Side-chain replacements in a helical minibinder against a quorum-sensing-regulated virulence factor

The starting design was an 88-residue minibinder that laid two helices along a mostly helical stretch of its target, a quorum-sensing-regulated virulence factor from unclassified Caudoviricetes.

Target sequence, possibly a single domain of the protein: MALCKYSLKDKMLIGKYKHHTIQDAIDINPSYVDWLRVHAKNNFEIDEIAEAYLVDRLALFAISNMNKHLNNKNIKYKKK

Starting design: SLEELRKILRRALKGLMRNVKKLDELEKKLEKIEEQLEEADEEGLEELEEEKEKVYDDIQDLIKKLMEQLAELKEIVEEIREAEEEQQ

Modelled complex:
Amino acid sequence: MALCKYSLKDKMLIGKYKHHTIQDAIDINPSYVDWLRVHAKNNFEIDEIAEAYLVDRLALFAISNMNKHLNNKNIKYKKK
Amino acid sequence: SLEELRKILRRALKGLMRNVKKLDELEKKLEKIEEQLEEADEEGLEELEEEKEKVYDDIQDLIKKLMEQLAELKEIVEEIREAEEEQQ
Repeated sequence: MALCKYSLKDKMLIGKYKHHTIQDAIDINPSYVDWLRVHAKNNFEIDEIAEAYLVDRLALFAISNMNKHLNNKNIKYKKK
Repeated sequence: SLEELRKILRRALKGLMRNVKKLDELEKKLEKIEEQLEEADEEGLEELEEEKEKVYDDIQDLIKKLMEQLAELKEIVEEIREAEEEQQ
């Protein structure tokens, strides 16, 4: 099978979000899609538009999850 | 340009995630030192306390670095959003 780059509107053919669009999978769990891109790259490639969407969503997830997490750790390990 | 900004964003994300993993590793090391302190005899205590203090300082430094990296990431995301609006 020739490898095709998936667009945001294409459906996932394998994995956890089989039959969801690439966009839906990224919206739900961008870290999983990024993992697939790295570890299954011979069978899973996304086009440049989808990559930009993924990177944006990864950044938003990191900001959302990490801001609170780091504040809590800053309190936990505050200087005496 | 959006293309250049997204390359910068990807690089910043990789750096942030690398340091998040390093923080996790340091916290596990601290936990192990604390377990060793509970079981240490008098001969081992001073060395373990010195190691604990060093790891604790490293954790504090890394948290500060991570907060700086997160602030940078927020700025890049805002720049991309502004650039997308101008592209219209």

At one end of the interface, binder L9 and L13 covered target V55, L58 and A59. Target D56 formed a salt bridge with binder R6 and also lay near the like charge of binder E84. In the middle, binder V20, L66, L70 and L73 met a nonpolar strip that included target I63, M66 and L70. At the other end, binder E27 paired with target K73 and joined binder Y56, I59, Q60 and I63 around target Y77.

A script chose the replacements, and each variant was built on and compared with the current lead, initially the starting design. All structures and effects on binding were a prediction model's presumably sensible guesses, not measurements.

1. R6F, I63V and L66I together ranked far worse than the starting design. Binder R6 had paired with target D56, binder I63 had rested against target K73, N74 and Y77, and binder L66 had touched target L70. The variant could not be placed reliably, so its contacts were unknown. Phenylalanine cannot form a salt bridge and valine has less reach than isoleucine, but no single replacement could be blamed.

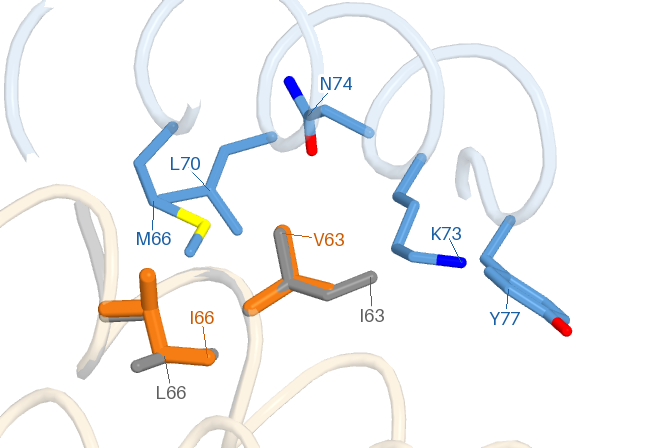
I63V and L66I laid onto the earlier design's pose near target M66, L70, K73, N74 and Y77, with old side chains gray, new ones orange and target residues blue. Each close-up shows one of several predicted models, with close polar atoms joined by dashes; the discussion ignores those that don't recur across predictions.

2. The combination of L9A, A12N, I63F and L70P was predicted to diminish binding. No dependable binding arrangement emerged. Binder L9 had covered target V55 and A59, while binder L70 had sat centrally against target I63, M66 and N67. Proline tends to break helices, which made L70P a plausible cause, although the other replacements could also have contributed.

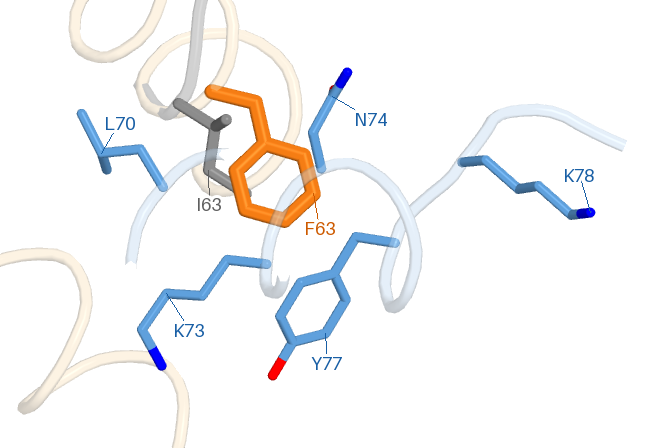
I63F laid onto the earlier design's pose, beside target L70, K73, N74, Y77 and K78.

3. L30Y, on its own, ranked lower. The leucine, on the binder's first helix, had only grazed target Y77, and with tyrosine there the position of the whole binder became uncertain. The larger ring may have been hard to accommodate among these particular neighbors, but the contacts gave no clear explanation.

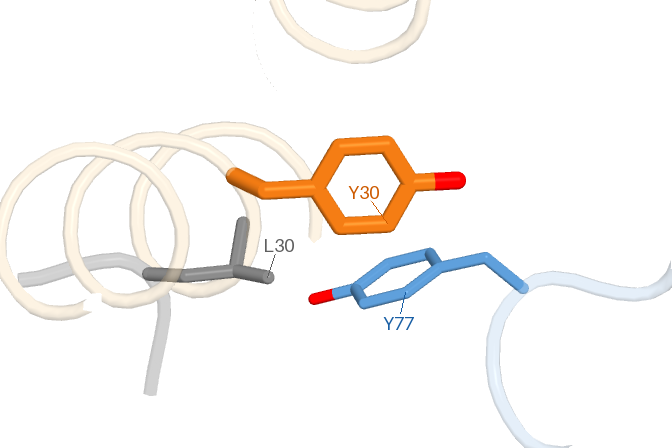
L30Y beside target Y77.

4. E39A left the ranking about where it was. Neither glutamate nor alanine at this first-helix position made lasting contact with the target, which probably explained why the charge was dispensable. Binder Q60 picked up a contact with target K79 to no evident benefit, and the starting design remained the current lead.

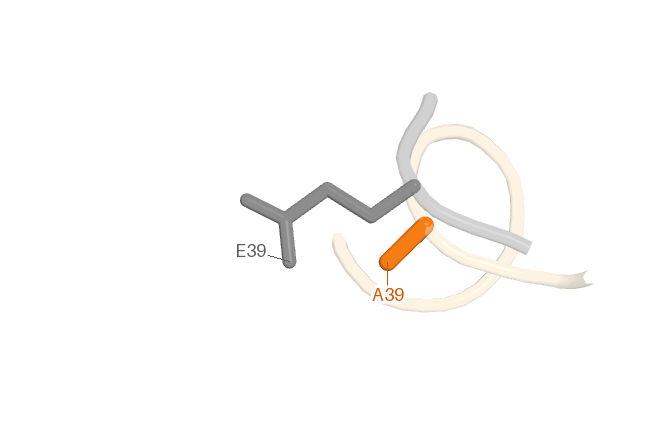
E39A, with no target residue close enough to draw.

5. With E27D, A71G and E84K, the design was expected to be a stronger binder, and it became the current lead. On the second helix, binder K84 formed a salt bridge with target D56, where glutamate had presented a like charge. The shorter binder D27 kept the salt bridge to target K73 and the hydrogen bond and packing with target Y77, and binder position 71 stayed out of contact. Elsewhere, binder R10 paired with target D34, and binder R6 and L30 settled against target V55 and Y77, respectively. Turning repulsion into attraction seemed the likeliest reason for the gain, though E84K was not tested alone.

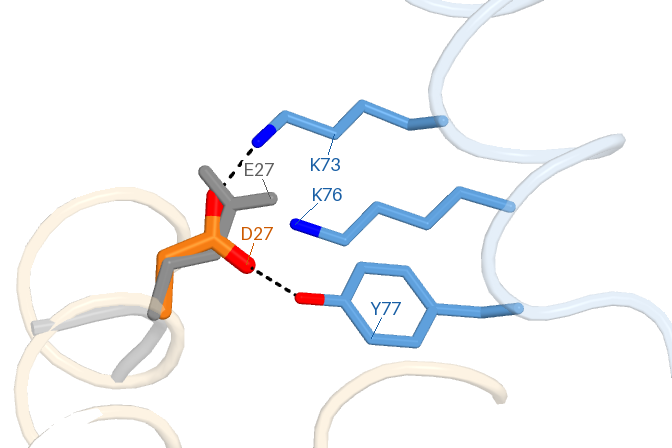
E27D with target K73, K76 and Y77.

6. L9I, L13A, Y56D and L66F gave a variant predicted to bind far more weakly. In the current lead, binder L9 and L13 covered target V55, L58 and A59, binder Y56 lay against target Y77 and K79, and binder L66 met target L70. The new complex was too uncertain to interpret. Alanine and aspartate would remove packing surface at both ends of the site, and phenylalanine might crowd the middle, but these possibilities could not be separated.

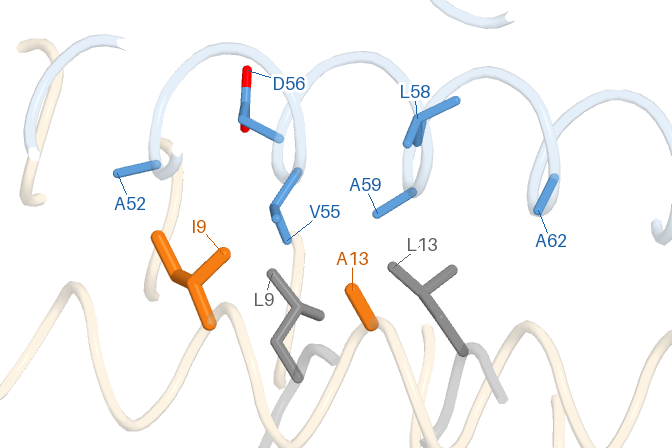
L13A and L9I with target A52, V55, D56, L58, A59 and A62.

7. A variant carrying L9I, R10W, I63D and L73Y ranked about level with the current lead and was not kept. The binder shifted on the target. Its W10 spread over target D34, R37, E51, L54, V55 and L58, while its K14 took over the salt bridge to target D34. Binder D63 exchanged packing for a salt bridge with target K73 and a hydrogen bond to target H69, and binder Y73 lay on target V55 and A59 instead of target I63. However, binder I9 no longer reached target A59, and binder R6 lost its contacts, including the pairing with target D56. Gains and losses appeared to cancel.

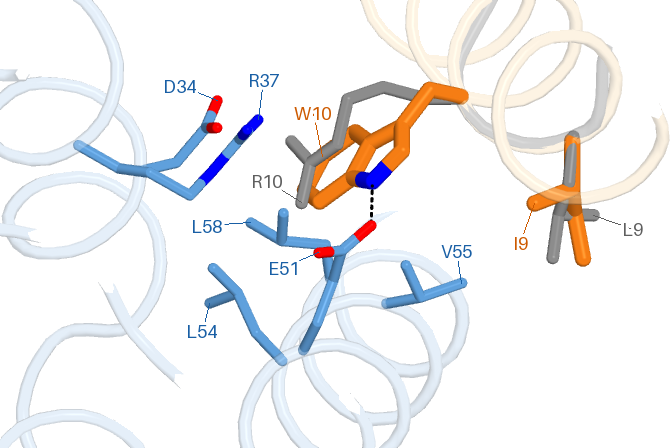
R10W and L9I, with the old binder laid onto the new pose, near target D34, R37, E51, L54, V55 and L58.

8. The single replacement L13M was predicted to boost binding and was carried forward. Methionine at this first-helix position touched target L58 and A59, just as leucine had, and binder L16 gained a contact with target M66. The flexible, unbranched side chain may have fitted this nonpolar patch more comfortably and let the helix settle against the target.

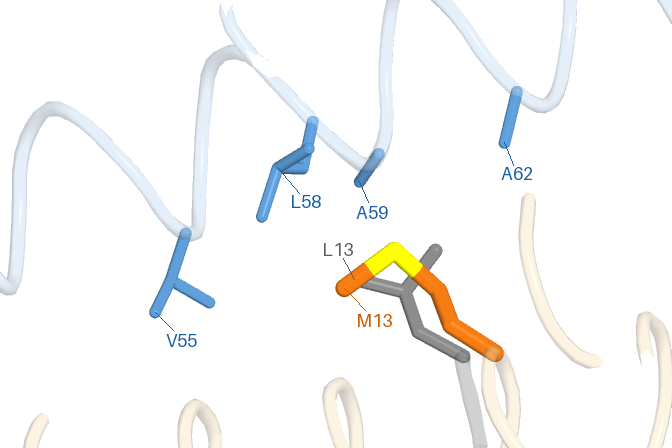
L13M with target V55, L58, A59 and A62.

9. L16M, V20Y, D24E and Q60H together ranked higher, and all were taken into the current lead. Binder M16 stayed on target M66, while the larger binder Y20 reached both target M66 and H69. Binder D24 had only brushed target H69, whereas the longer E24 formed a salt bridge with target K73. On the second helix, binder H60 kept the hydrogen bond to the backbone of target Y77 and added packing against target Y77 and K79. Binder M13 also reached target A62. Broader coverage plausibly explained the gain, but the credit belonged to the set.

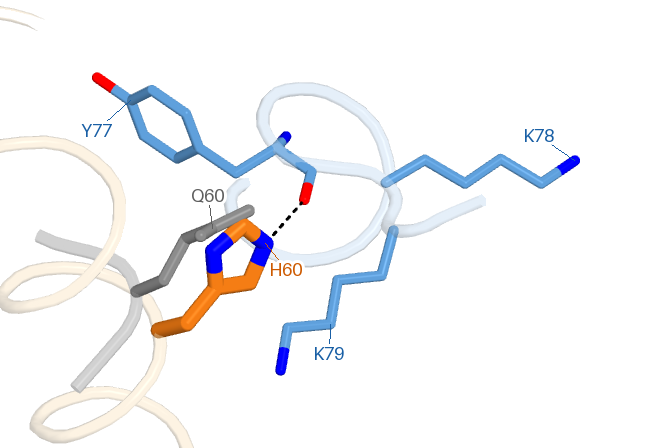
Q60H with target Y77, K78 and K79.

10. Y20F, E25R and E86A made little difference to predicted binding and were not retained. Binder F20 lay against target M66 and H69 as tyrosine had, suggesting that the ring mattered more than its hydroxyl. Binder positions 25 and 86 had no persistent target partner before or after.

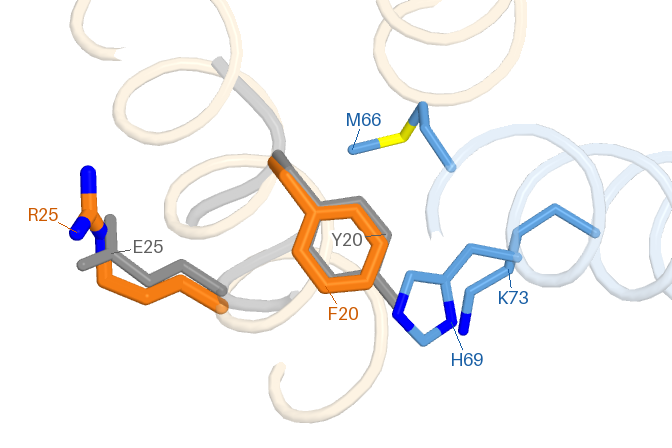
Y20F and E25R with target M66, H69 and K73.

11. L30Y, tried again on the current lead, ranked about the same and was set aside. Both leucine and tyrosine rested on target Y77. Binder D27 and E31 gained salt bridges with target K76, and binder Y56 gained a hydrogen bond to the backbone of target Y77, without a net advantage. The contrast with variant 3 suggested that tolerance for this ring depended on the rest of the binder.

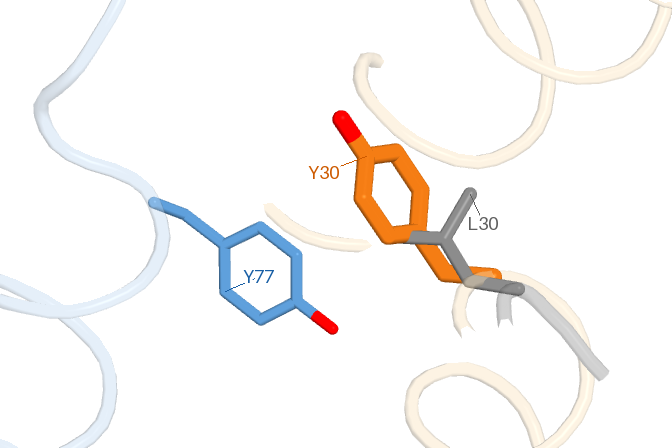
L30Y next to target Y77.

12. With L66Y alone, the design was expected to be a much weaker binder. Leucine on the second helix had touched target L70. Tyrosine kept that contact and reached target M66 as well, and binder M67 gained a contact with target L70, but binder Y20 lost its hold on target M66. A bulky ring with a polar tip may have suited this nonpolar center poorly and displaced a useful neighbor.

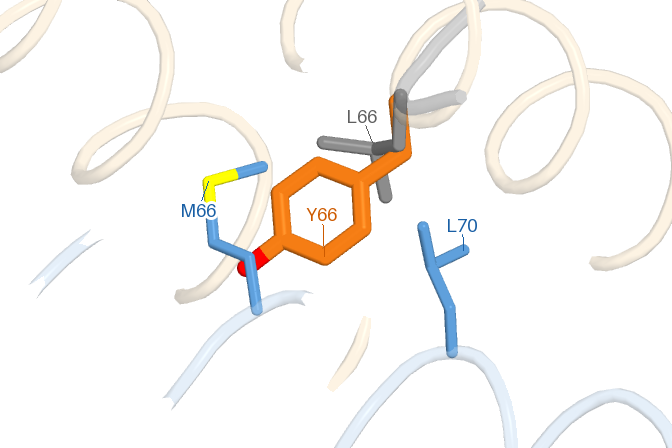
L66Y with target M66 and L70.

13. E86A by itself produced no appreciable change in rank, so the current lead stood. This position, near the end of the binder's second helix, did not engage the target with either side chain. As in variant 10, its charge seemed unimportant.

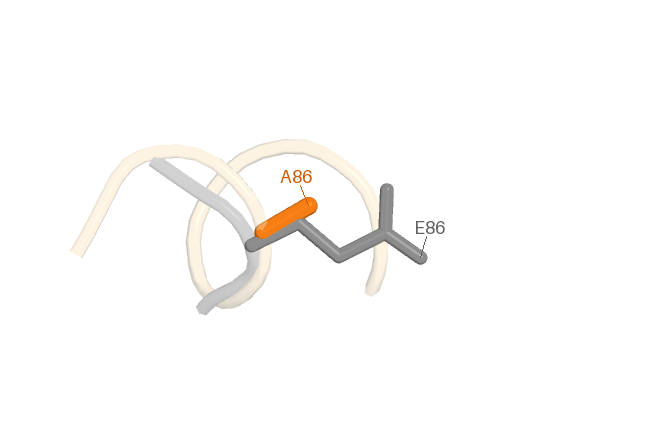
E86A, with no target residue near enough to be shown.

14. The L73A variant was predicted to bind more weakly. Alanine still touched target I63, and binder M13 and Y20 gained contacts with target I63 and K73, respectively. However, binder R6 came away from target A52 and V55, and binder L9 also left target V55. The leucine's bulk on the second helix may therefore have helped to seat the start of the first helix.

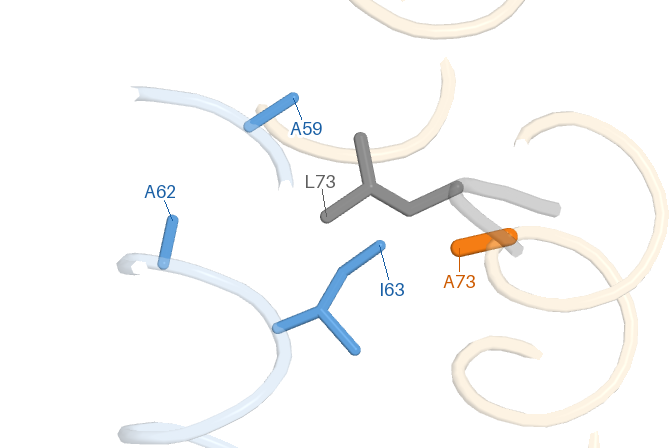
L73A with target A59, A62 and I63.

15. R10M, I63V, V77A and K84E together ranked far lower. Binder M10 kept its contact with target V55 and no longer placed a positive charge near target R37, but it gave up the salt bridge to target D34. Binder E84 again faced target D56 with a like charge. Binder V63 only skimmed the target where isoleucine had pressed against target K73 and Y77, and binder A77 lost valine's contact with target I63. Lost charge pairing and thinner packing probably combined, in unknown proportions.

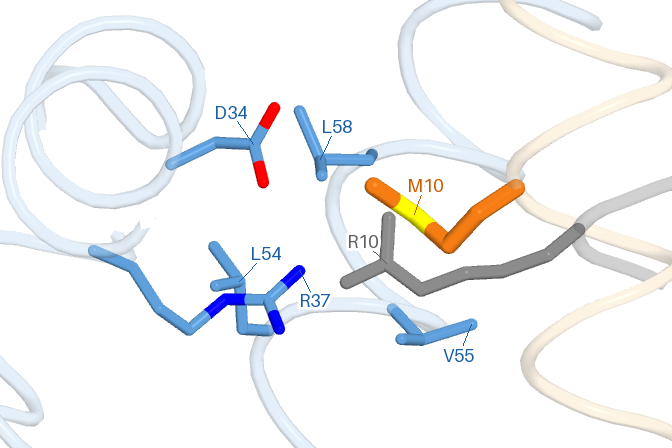
R10M with target D34, R37, L54, V55 and L58.

16. After D61A, I63M and K74Q, predicted binding was essentially unchanged, and the current lead was kept. Binder position 61 stayed clear of the target. Binder M63 preserved the packing on target K73 and Y77 and added target N74. Binder Q74 still leaned on target I63 but lacked lysine's hydrogen bond to target N67. Either these differences were minor or they offset one another.

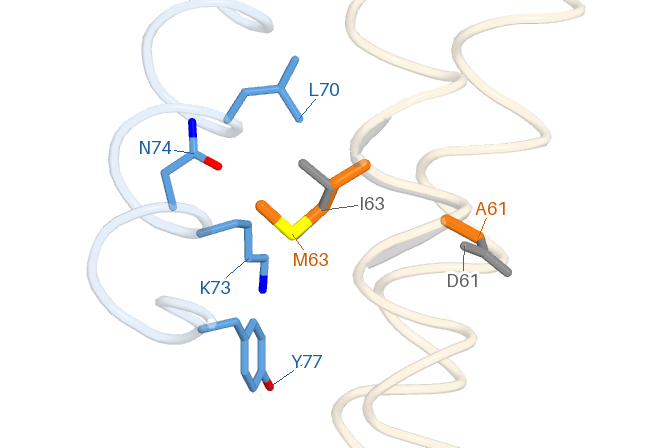
I63M and D61A with target L70, K73, N74 and Y77.

The best design overall was variant 9, which carried L13M, L16M, V20Y, D24E, E27D, Q60H, A71G and E84K. It ranked far better than the starting design, and its interface was predicted with confidence.

Final design: SLEELRKILRRAMKGMMRNYKKLEELDKKLEKIEEQLEEADEEGLEELEEEKEKVYDDIHDLIKKLMEQLGELKEIVEEIREAKEEQQ

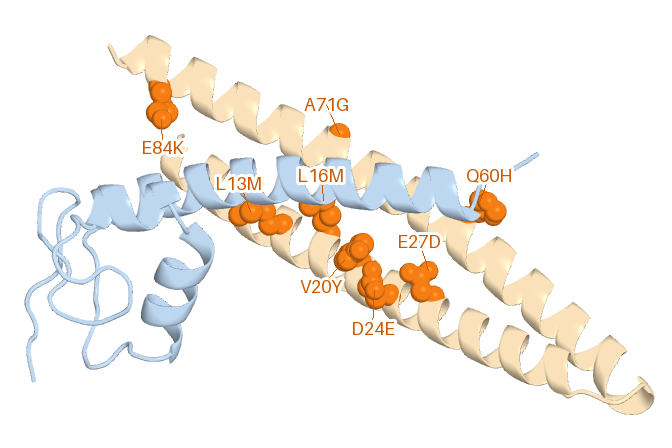
The whole final complex, with the target pale blue, the binder pale orange and the side chains that differ from the start as orange spheres.

Against this target, the predictions favored a nonpolar face spanning both binder helices, with complementary charges at each end. At the acidic end, they favored positive side chains, with binder R6 and K84 facing target D56 and binder R10 facing target D34. At the other end, they favored acidic binder residues 24 and 27 beside target K73, with binder L30, Y56, I59, H60 and I63 enclosing target Y77. These charge preferences were inferred from grouped replacements.

Between the ends, the predictions favored methionine at binder position 13 against target L58 and A59, and leucines at binder positions 66 and 73 against target L70 and I63, each supported by a single replacement. Binder L9, M16, L70 and V77 completed that face, along with an aromatic ring at binder position 20 over target M66 and H69. Tyrosine or phenylalanine served there, as did isoleucine or methionine at binder position 63.

The clearest things to avoid in the binder were tyrosine at position 66 and alanine at position 73. Less directly, the predictions argued against a negative charge at position 84, proline at position 70 and smaller side chains at positions 9, 13, 63 and 77. Removing charges away from the interface brought no predicted benefit, and extra contacts alone did not ensure a higher rank.